# Tuning a minibinder against an ArsR-family regulator

The target is an ArsR-family transcriptional regulator from Desulfoluna.

Target sequence: MNFNALTEHDVAVKRLAELGNGTRLAIIRYLVNEGPEGVPVGQVQKALGVPPSTLSHHIARLMSAGLLRQERNSRTLYCHAEVSAIDALASYIRSACLCAETA

Starting binder sequence: GLFKSREELIAAMLEFVRSQPGQDWFYEQLLEMSEEARTAHLREYFRLNADDYPEARELYRAFVYFFQ

Computed backbone of the complex, before any changes:
């Protein structure tokens, strides 16, 4: 079995599982909509309207899947959606599941 | 058992949060909260993580025992 092919499958499964949650998908969509500069974690919390404990849990899961990264700038912790990971997941789904030439 | 007091358990729960990647903001929020709010947020955090992390599950079980 090809380890590279299995790794891509395992990564896709993890990412799909994590994005299959309403709050986690909303976090990613919010971050993408706010743009590439990143969003302070407190602003994400306020916009999503979830408790800090809930947000922290979901952020940790998104980070473990490579869908979100954090960057500290001075006193502020910024969240960034990993757009390249989202693109890679979409490409994998199309190639592995659809076999479409017009992707 | 494993903990002699509620205070010892809360300290262990805070240390677990502090030790986790990507939890710096949540840890900072916990330090600024009232004792009552901190306890409630720790309960929920550990409840959410209990299925994925053995140490979190142990701490959550202890929390339920001490805080009924």
């Amino acid at each position: 079995m090809n380890f590279n092919a299995l790794t891509e499958h395992d990564v896709a499964v993890k990412r799909l599982a994590e994005l299959g949650n309403g709050t986690r998908l909303a976090i990613i969509r919010y971050l993408v909509n706010e743009g590439p500069e990143g969003v302070p974690v407190g602003q994400v919390q306020k916009a999503l309207g979830v408790p800090p404990s809930t947000l922290s849990h979901h952020i940790a899961r998104l980070m473990s899947a490579g869908l979100l990264r954090q960057e500290r700038n001075s006193r502020t912790l910024y969240c960034h959606a990993e757009v390249s990971a989202i693109d890679a997941l979409a490409s994998y789904i199309r190639s592995a599941c659809l076999c479409a030439e017009t992707a | 058992g494993l903990f002699k007091s509620r205070e010892e358990l809360i300290a262990a729960m805070l240390e677990f949060v502090r030790s986790q990647p990507g939890q710096d903001w949540f840890y900072e929020q916990l330090l600024e909260m009232s004792e009552e709010a901190r306890t409630a947020h720790l309960r929920e955090y550990f409840r959410l993580n209990a299925d994925d992390y053995p140490e979190a599950r142990e701490l959550y079980r202890a929390f339920v025992y001490f805080f009924q």

All structures and all effects on binding described here are computed, not measured.

## Step 1: Trp25His

Each mutation is made on the template, meaning the best design so far, initially the starting binder. Its Trp25, in helix 2, lies against target Val41, Gly42, Gln45, Pro52 and Leu55. The Trp25His change is predicted to hurt binding. The mutant cannot be placed reliably on the target, but its smaller, more polar ring probably covers this largely nonpolar patch poorly. Trp25 stays.

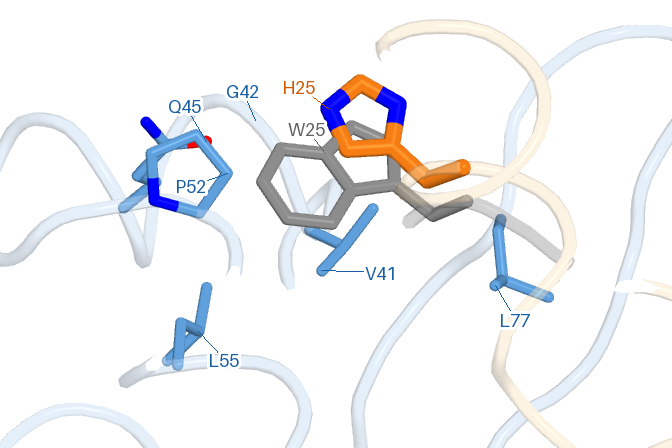
Trp25His, with the old side chain gray, the new one orange, and target residues including Val41, Gln45 and Pro52 blue. Throughout, dashed lines are the polar contacts of just the one model drawn; the text goes by what most predictions agree on, which may be fewer bonds.

## Step 2: Leu48Tyr

Binder Leu48, in helix 3, rests on target Thr54 and His57. Against the target, the Leu48Tyr form is predicted to perform worse than the template. Its modelled position is too uncertain to show new contacts, though a long, rigid phenol may not fit where leucine does. Leu48 is kept.

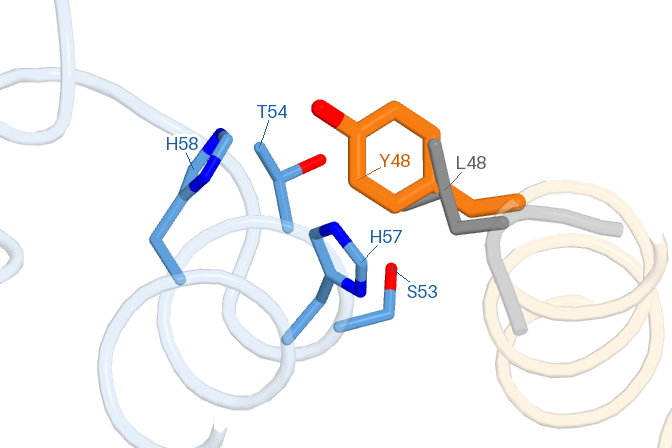
Leu48Tyr beside target Ser53, Thr54, His57 and His58.

## Step 3: Trp25Met

Methionine now replaces the binder tryptophan covering the target patch around Val41 and Pro52. For predicted binding, Trp25Met is detrimental. Again, no trustworthy arrangement of the complex emerges. Hydrophobicity alone seems insufficient, perhaps because a flexible chain lacks the broad face of an aromatic ring. The template is unchanged.

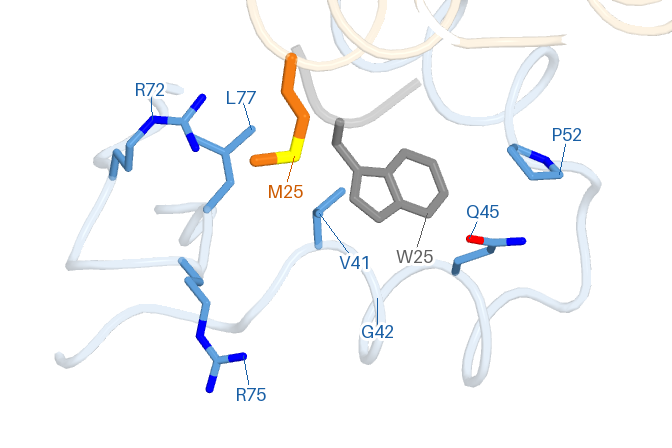
Trp25Met with target residues including Val41, Gln45, Pro52 and Arg72.

## Step 4: Gln23Thr

Binder Gln23, in helix 2, lies against target Ser56 and hydrogen-bonds to its backbone and side chain. Gln23Thr seems to leave predicted affinity intact. The shorter threonine only grazes Ser56, suggesting that those hydrogen bonds bring little net benefit in this template. A tie does not replace the template, so Gln23 remains.

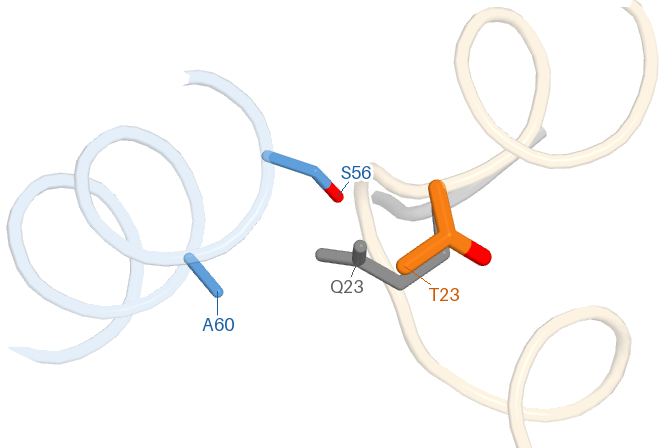
Gln23Thr near target Ser56 and Ala60.

## Step 5: Glu35Pro

Binder Glu35 sits near the start of helix 3 and makes no lasting contact with the target. Compared with the template, Glu35Pro comes out better in the prediction. Proline does not engage the target either, so contacts cannot explain the gain. One possibility is that its restricted backbone, often well suited to a helix's first turn, steadies the fold. Glu35Pro joins the template.

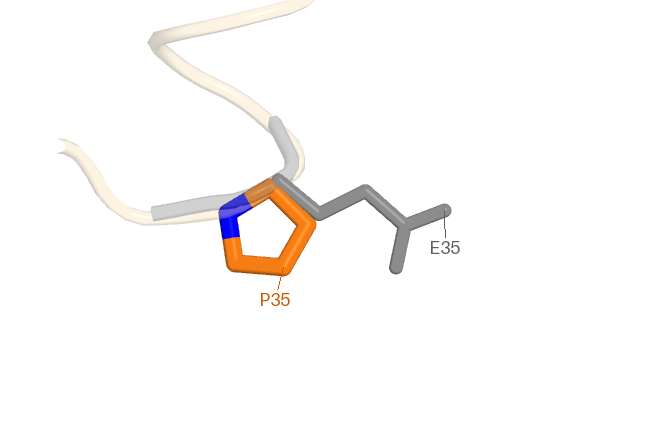
Glu35Pro, with no target residue near enough to show.

## Step 6: Asp52Glu

Binder Asp52, in helix 3, forms a salt bridge with target Arg61. Relative to the template, Asp52Glu seems to leave modelled complex formation unaffected. The longer acid pairs with target Lys14 instead, while binder Gln23 gains packing against target Ser56. Exchanging one salt bridge for another is plausibly an even trade. Asp52 stays.

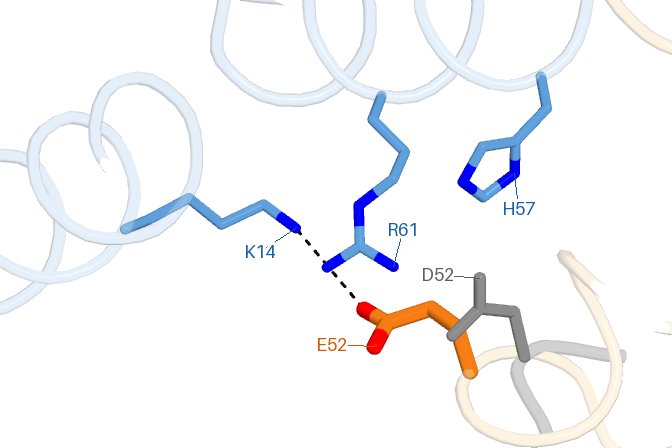
Asp52Glu with target Lys14, His57 and Arg61.

## Step 7: Tyr45Phe

Binder Tyr45, in helix 3, leans on target Ser56, and this mutation removes its hydroxyl. The Tyr45Phe change is computed to be neutral for binding. Phenylalanine only brushes target Ser53, Ser56 and His57, so this template apparently depends little on the hydroxyl or on close packing here. Tyr45 is retained.

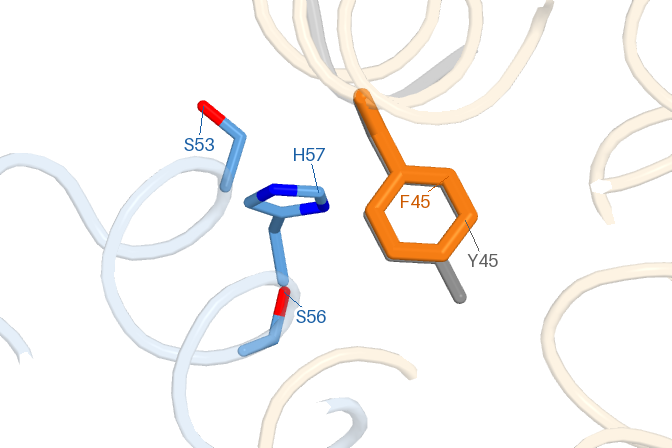
Tyr45Phe beside target Ser53, Ser56 and His57.

## Step 8: Phe26Tyr

Binder Phe26, in helix 2, presses against target Pro52, Ser53 and Ser56. The Phe26Tyr form is predicted to perform far worse than the template. No dependable model of the complex results. A reasonable guess is that the site is snug, leaving an added hydroxyl without room or a hydrogen-bonding partner. Phe26 stays.

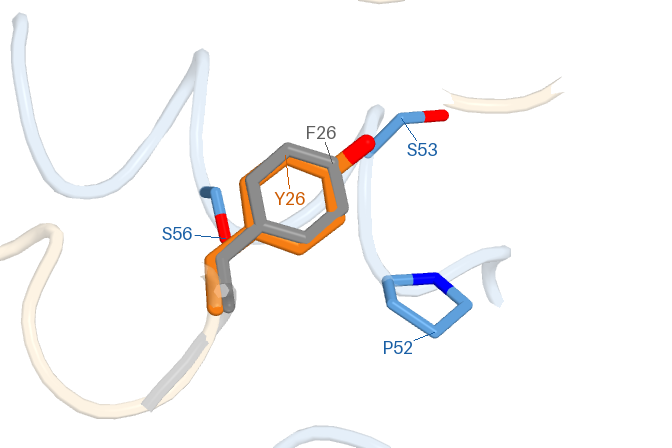
Phe26Tyr with target Pro52, Ser53 and Ser56.

## Step 9: Asp24Ser

In the template, binder Asp24 of helix 2 makes a salt bridge to target Arg72. For binding to the target, Asp24Ser is expected to be neutral. Serine hydrogen-bonds to the same arginine, and binder Gln23 gains packing against target Ser56. An uncharged polar partner for Arg72 thus appears adequate here. The mutation is not carried forward.

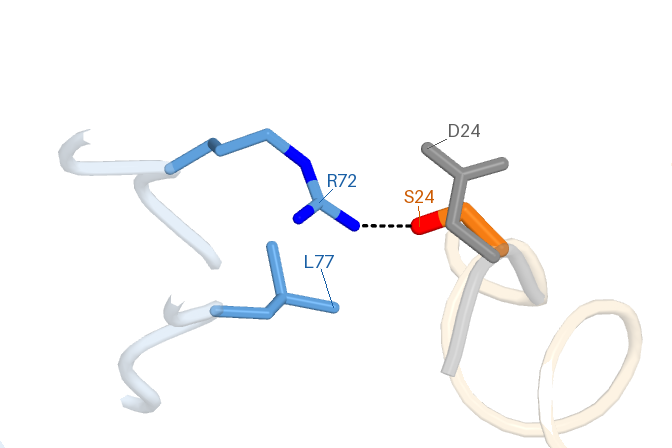
Asp24Ser near target Arg72 and Leu77.

## Step 10: His41Glu

Binder His41, in helix 3, sits against target Pro52 and Ser53. His41Glu seems to enhance predicted affinity. Glutamate gives up the Pro52 contact but still touches Ser53, and now hydrogen-bonds to both its backbone and its side chain.

Ser53 lies in the first turn of a target helix, where backbone NH groups lack partners within the helix and the helix dipole favors negative charge. The carboxylate probably helps by capping this end. The template becomes Glu35Pro/His41Glu.

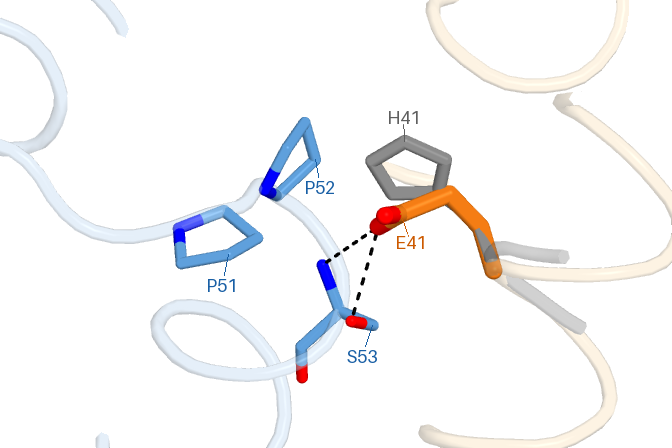
His41Glu beside target Pro51, Pro52 and Ser53.

## Step 11: Tyr27Leu

Binder Tyr27, in helix 2, has no persistent partner on the target. Set against the template, Tyr27Leu is predicted to be far better. Leucine has no such partner either, but the interface shifts elsewhere. Binder Pro21 now meets target Ala60, and binder Glu28 forms a salt bridge with target Arg72. Binder Gln23 gains packing against target Ser56 while losing its hydrogen bond to that side chain.

The benefit is presumably indirect: leucine may fit better within the binder and so reposition helix 2 and the preceding loop. The template becomes Tyr27Leu/Glu35Pro/His41Glu.

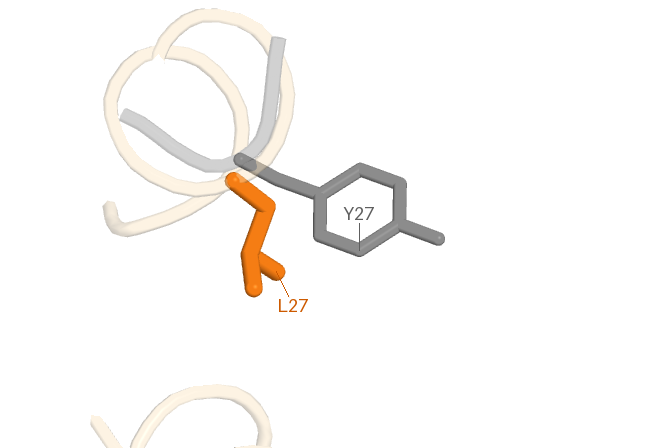
Tyr27Leu, with no target residue close enough to appear.

## Step 12: Tyr45Trp

Binder Tyr45 now lies across target Ser53, Ser56 and His57. Relative to the template, Tyr45Trp seems to strongly disfavor modelled complex formation. Tryptophan keeps only the Ser53 contact. Binder Pro21 also leaves target Ala60, and binder Gln23 loses its packing and backbone hydrogen bond at target Ser56, bonding to the side chain instead. The differently shaped ring may alter how the whole binder sits. Tyr45 stays.

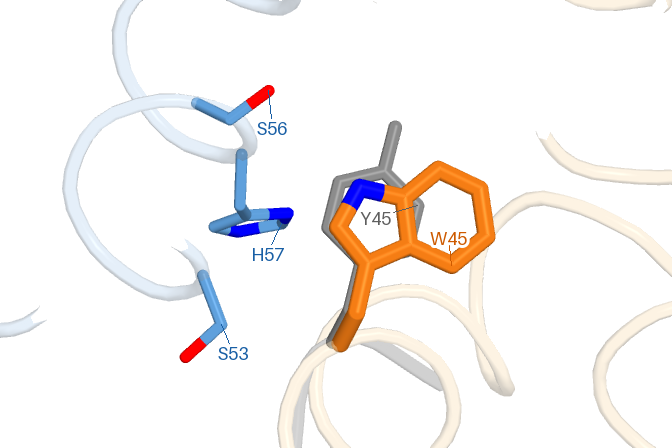
Tyr45Trp with target Ser53, Ser56 and His57.

## Step 13: Glu44Lys

Binder Glu44, in helix 3, touches target Ser53. The Glu44Lys change is predicted to be neutral for binding. Lysine rests against target Pro51 instead. Since a charge reversal is tolerated, this position probably offers modest packing rather than a specific electrostatic interaction. Glu44 is kept.

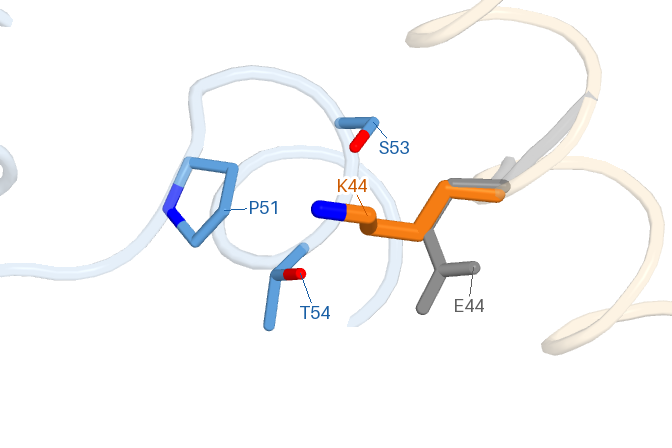
Glu44Lys near target Pro51, Ser53 and Thr54.

## Step 14: Tyr45Phe

The hydroxyl of binder Tyr45 is removed again, this time from a residue contacting target Ser53, Ser56 and His57. Against the target, this Tyr45Phe form is predicted to perform far worse than the template. Phenylalanine merely skims those residues. As with tryptophan, binder Pro21 parts from target Ala60, and binder Gln23 trades its packing and backbone hydrogen bond at target Ser56 for a side-chain bond.

The same mutation is neutral in step 7, before His41Glu and Tyr27Leu enter the template. The newer arrangement apparently relies on tyrosine, so tolerance in one background need not carry over to another. Tyr45 remains.

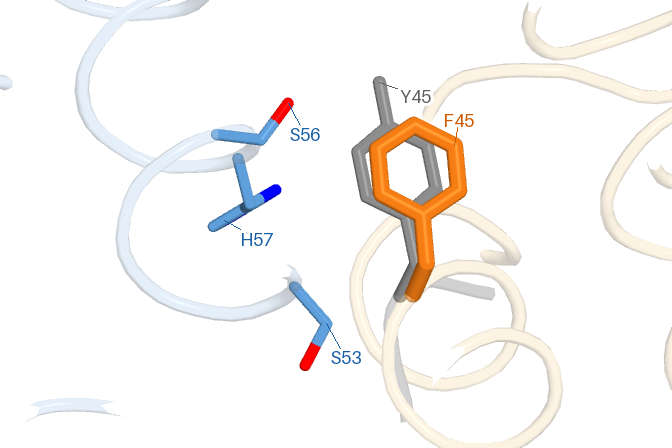
Tyr45Phe shown with target Ser53, Ser56 and His57.

## Step 15: Gly22Met

Binder Gly22, in the loop before helix 2, makes only glancing contact with target Ile59, Met63 and Gln70. For predicted binding, Gly22Met is strongly detrimental. Methionine settles against target Met63, Gln70 and Leu77, but binder Pro21 loses target Ala60, and binder Gln23 loses its packing and backbone hydrogen bond at target Ser56. Glycine probably permits a loop shape or close approach that matters more than the added contacts. Gly22 stays.

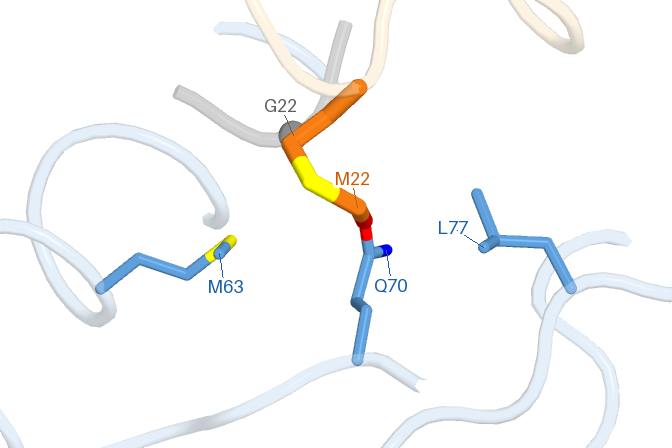
Gly22Met beside target Met63, Gln70 and Leu77.

## Step 16: Phe26Trp

A larger ring replaces binder Phe26, which covers target Pro52, Ser53 and Ser56. Phe26Trp seems to diminish predicted affinity sharply. Tryptophan touches the same residues, while binder Met33 loses contact with target Pro52 and binder Asp52 gains packing against target Arg61. These shifts hardly explain so large a drop, but crowding would fit both this result and Phe26Tyr. Phe26 is retained.

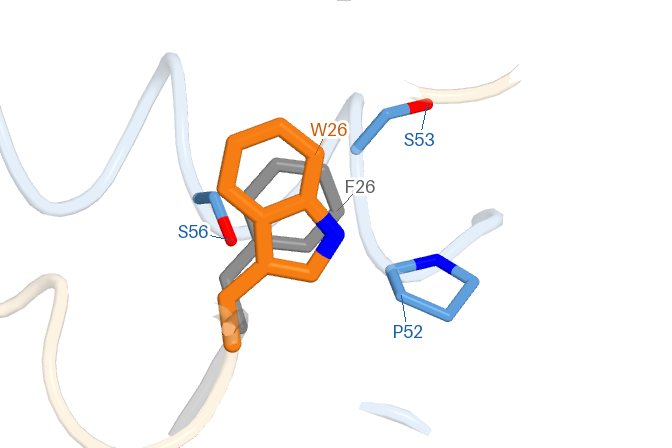
Phe26Trp with target Pro52, Ser53 and Ser56.

## Step 17: Trp25Tyr

Binder Trp25 still spans target Val41, Gly42, Gln45, Pro52 and Leu55. Relative to the template, Trp25Tyr seems to leave modelled complex formation unaffected. Tyrosine no longer reaches Pro52 or Leu55, but keeps the other contacts and adds a hydrogen bond to Gln45, which may offset the lost packing. Taken with histidine and methionine, tested on the starting binder, this suggests a preference for a large aromatic side chain. Trp25 stays.

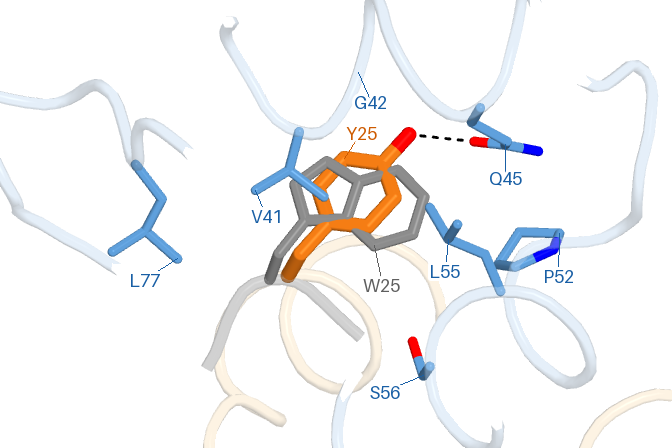
Trp25Tyr with target residues including Val41, Gly42, Gln45, Pro52 and Leu55.

## The resulting design

The best design overall is Tyr27Leu/Glu35Pro/His41Glu. It is predicted to bind far better than the starting binder, and its interface is modelled with confidence.

Final binder sequence: GLFKSREELIAAMLEFVRSQPGQDWFLEQLLEMSPEARTAELREYFRLNADDYPEARELYRAFVYFFQ

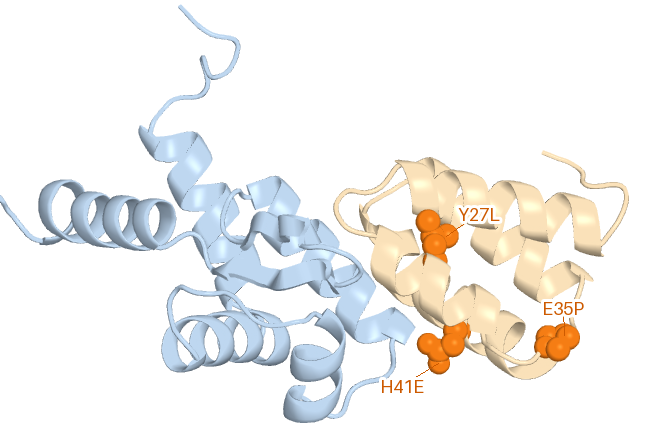
The final complex, with the target pale blue, the binder pale orange, and side chains that differ from the start as orange spheres.

## What this target wants from a binder

The predictions favor aromatic side chains gathered around the target helix that begins at Pro52. Binder position 25 suits tryptophan or tyrosine, position 26 suits phenylalanine, and position 45 needs tyrosine in the final background. Beside them, binder Leu48 covers target Thr54 and His57.

Among polar contacts, the models favor glutamate at binder position 41, hydrogen-bonded to target Ser53. Binder Glu28 and Asp52 pair with target Arg72 and Arg61, and binder Asn49 hydrogen-bonds to target His57, although no step shows these contacts to be essential. Binder positions 23, 24, 44 and 52 each tolerate the one substitution tried. Without steady target contacts of their own, binder Leu27 and Pro35 also improve predicted binding, Leu27 greatly, perhaps by shaping the fold.

The predictions argue against histidine or methionine at binder position 25, larger rings at 26, tyrosine at 48, and phenylalanine or tryptophan at 45 in the final design. They also favor keeping glycine at 22, where methionine gains contacts at the expense of its neighbors.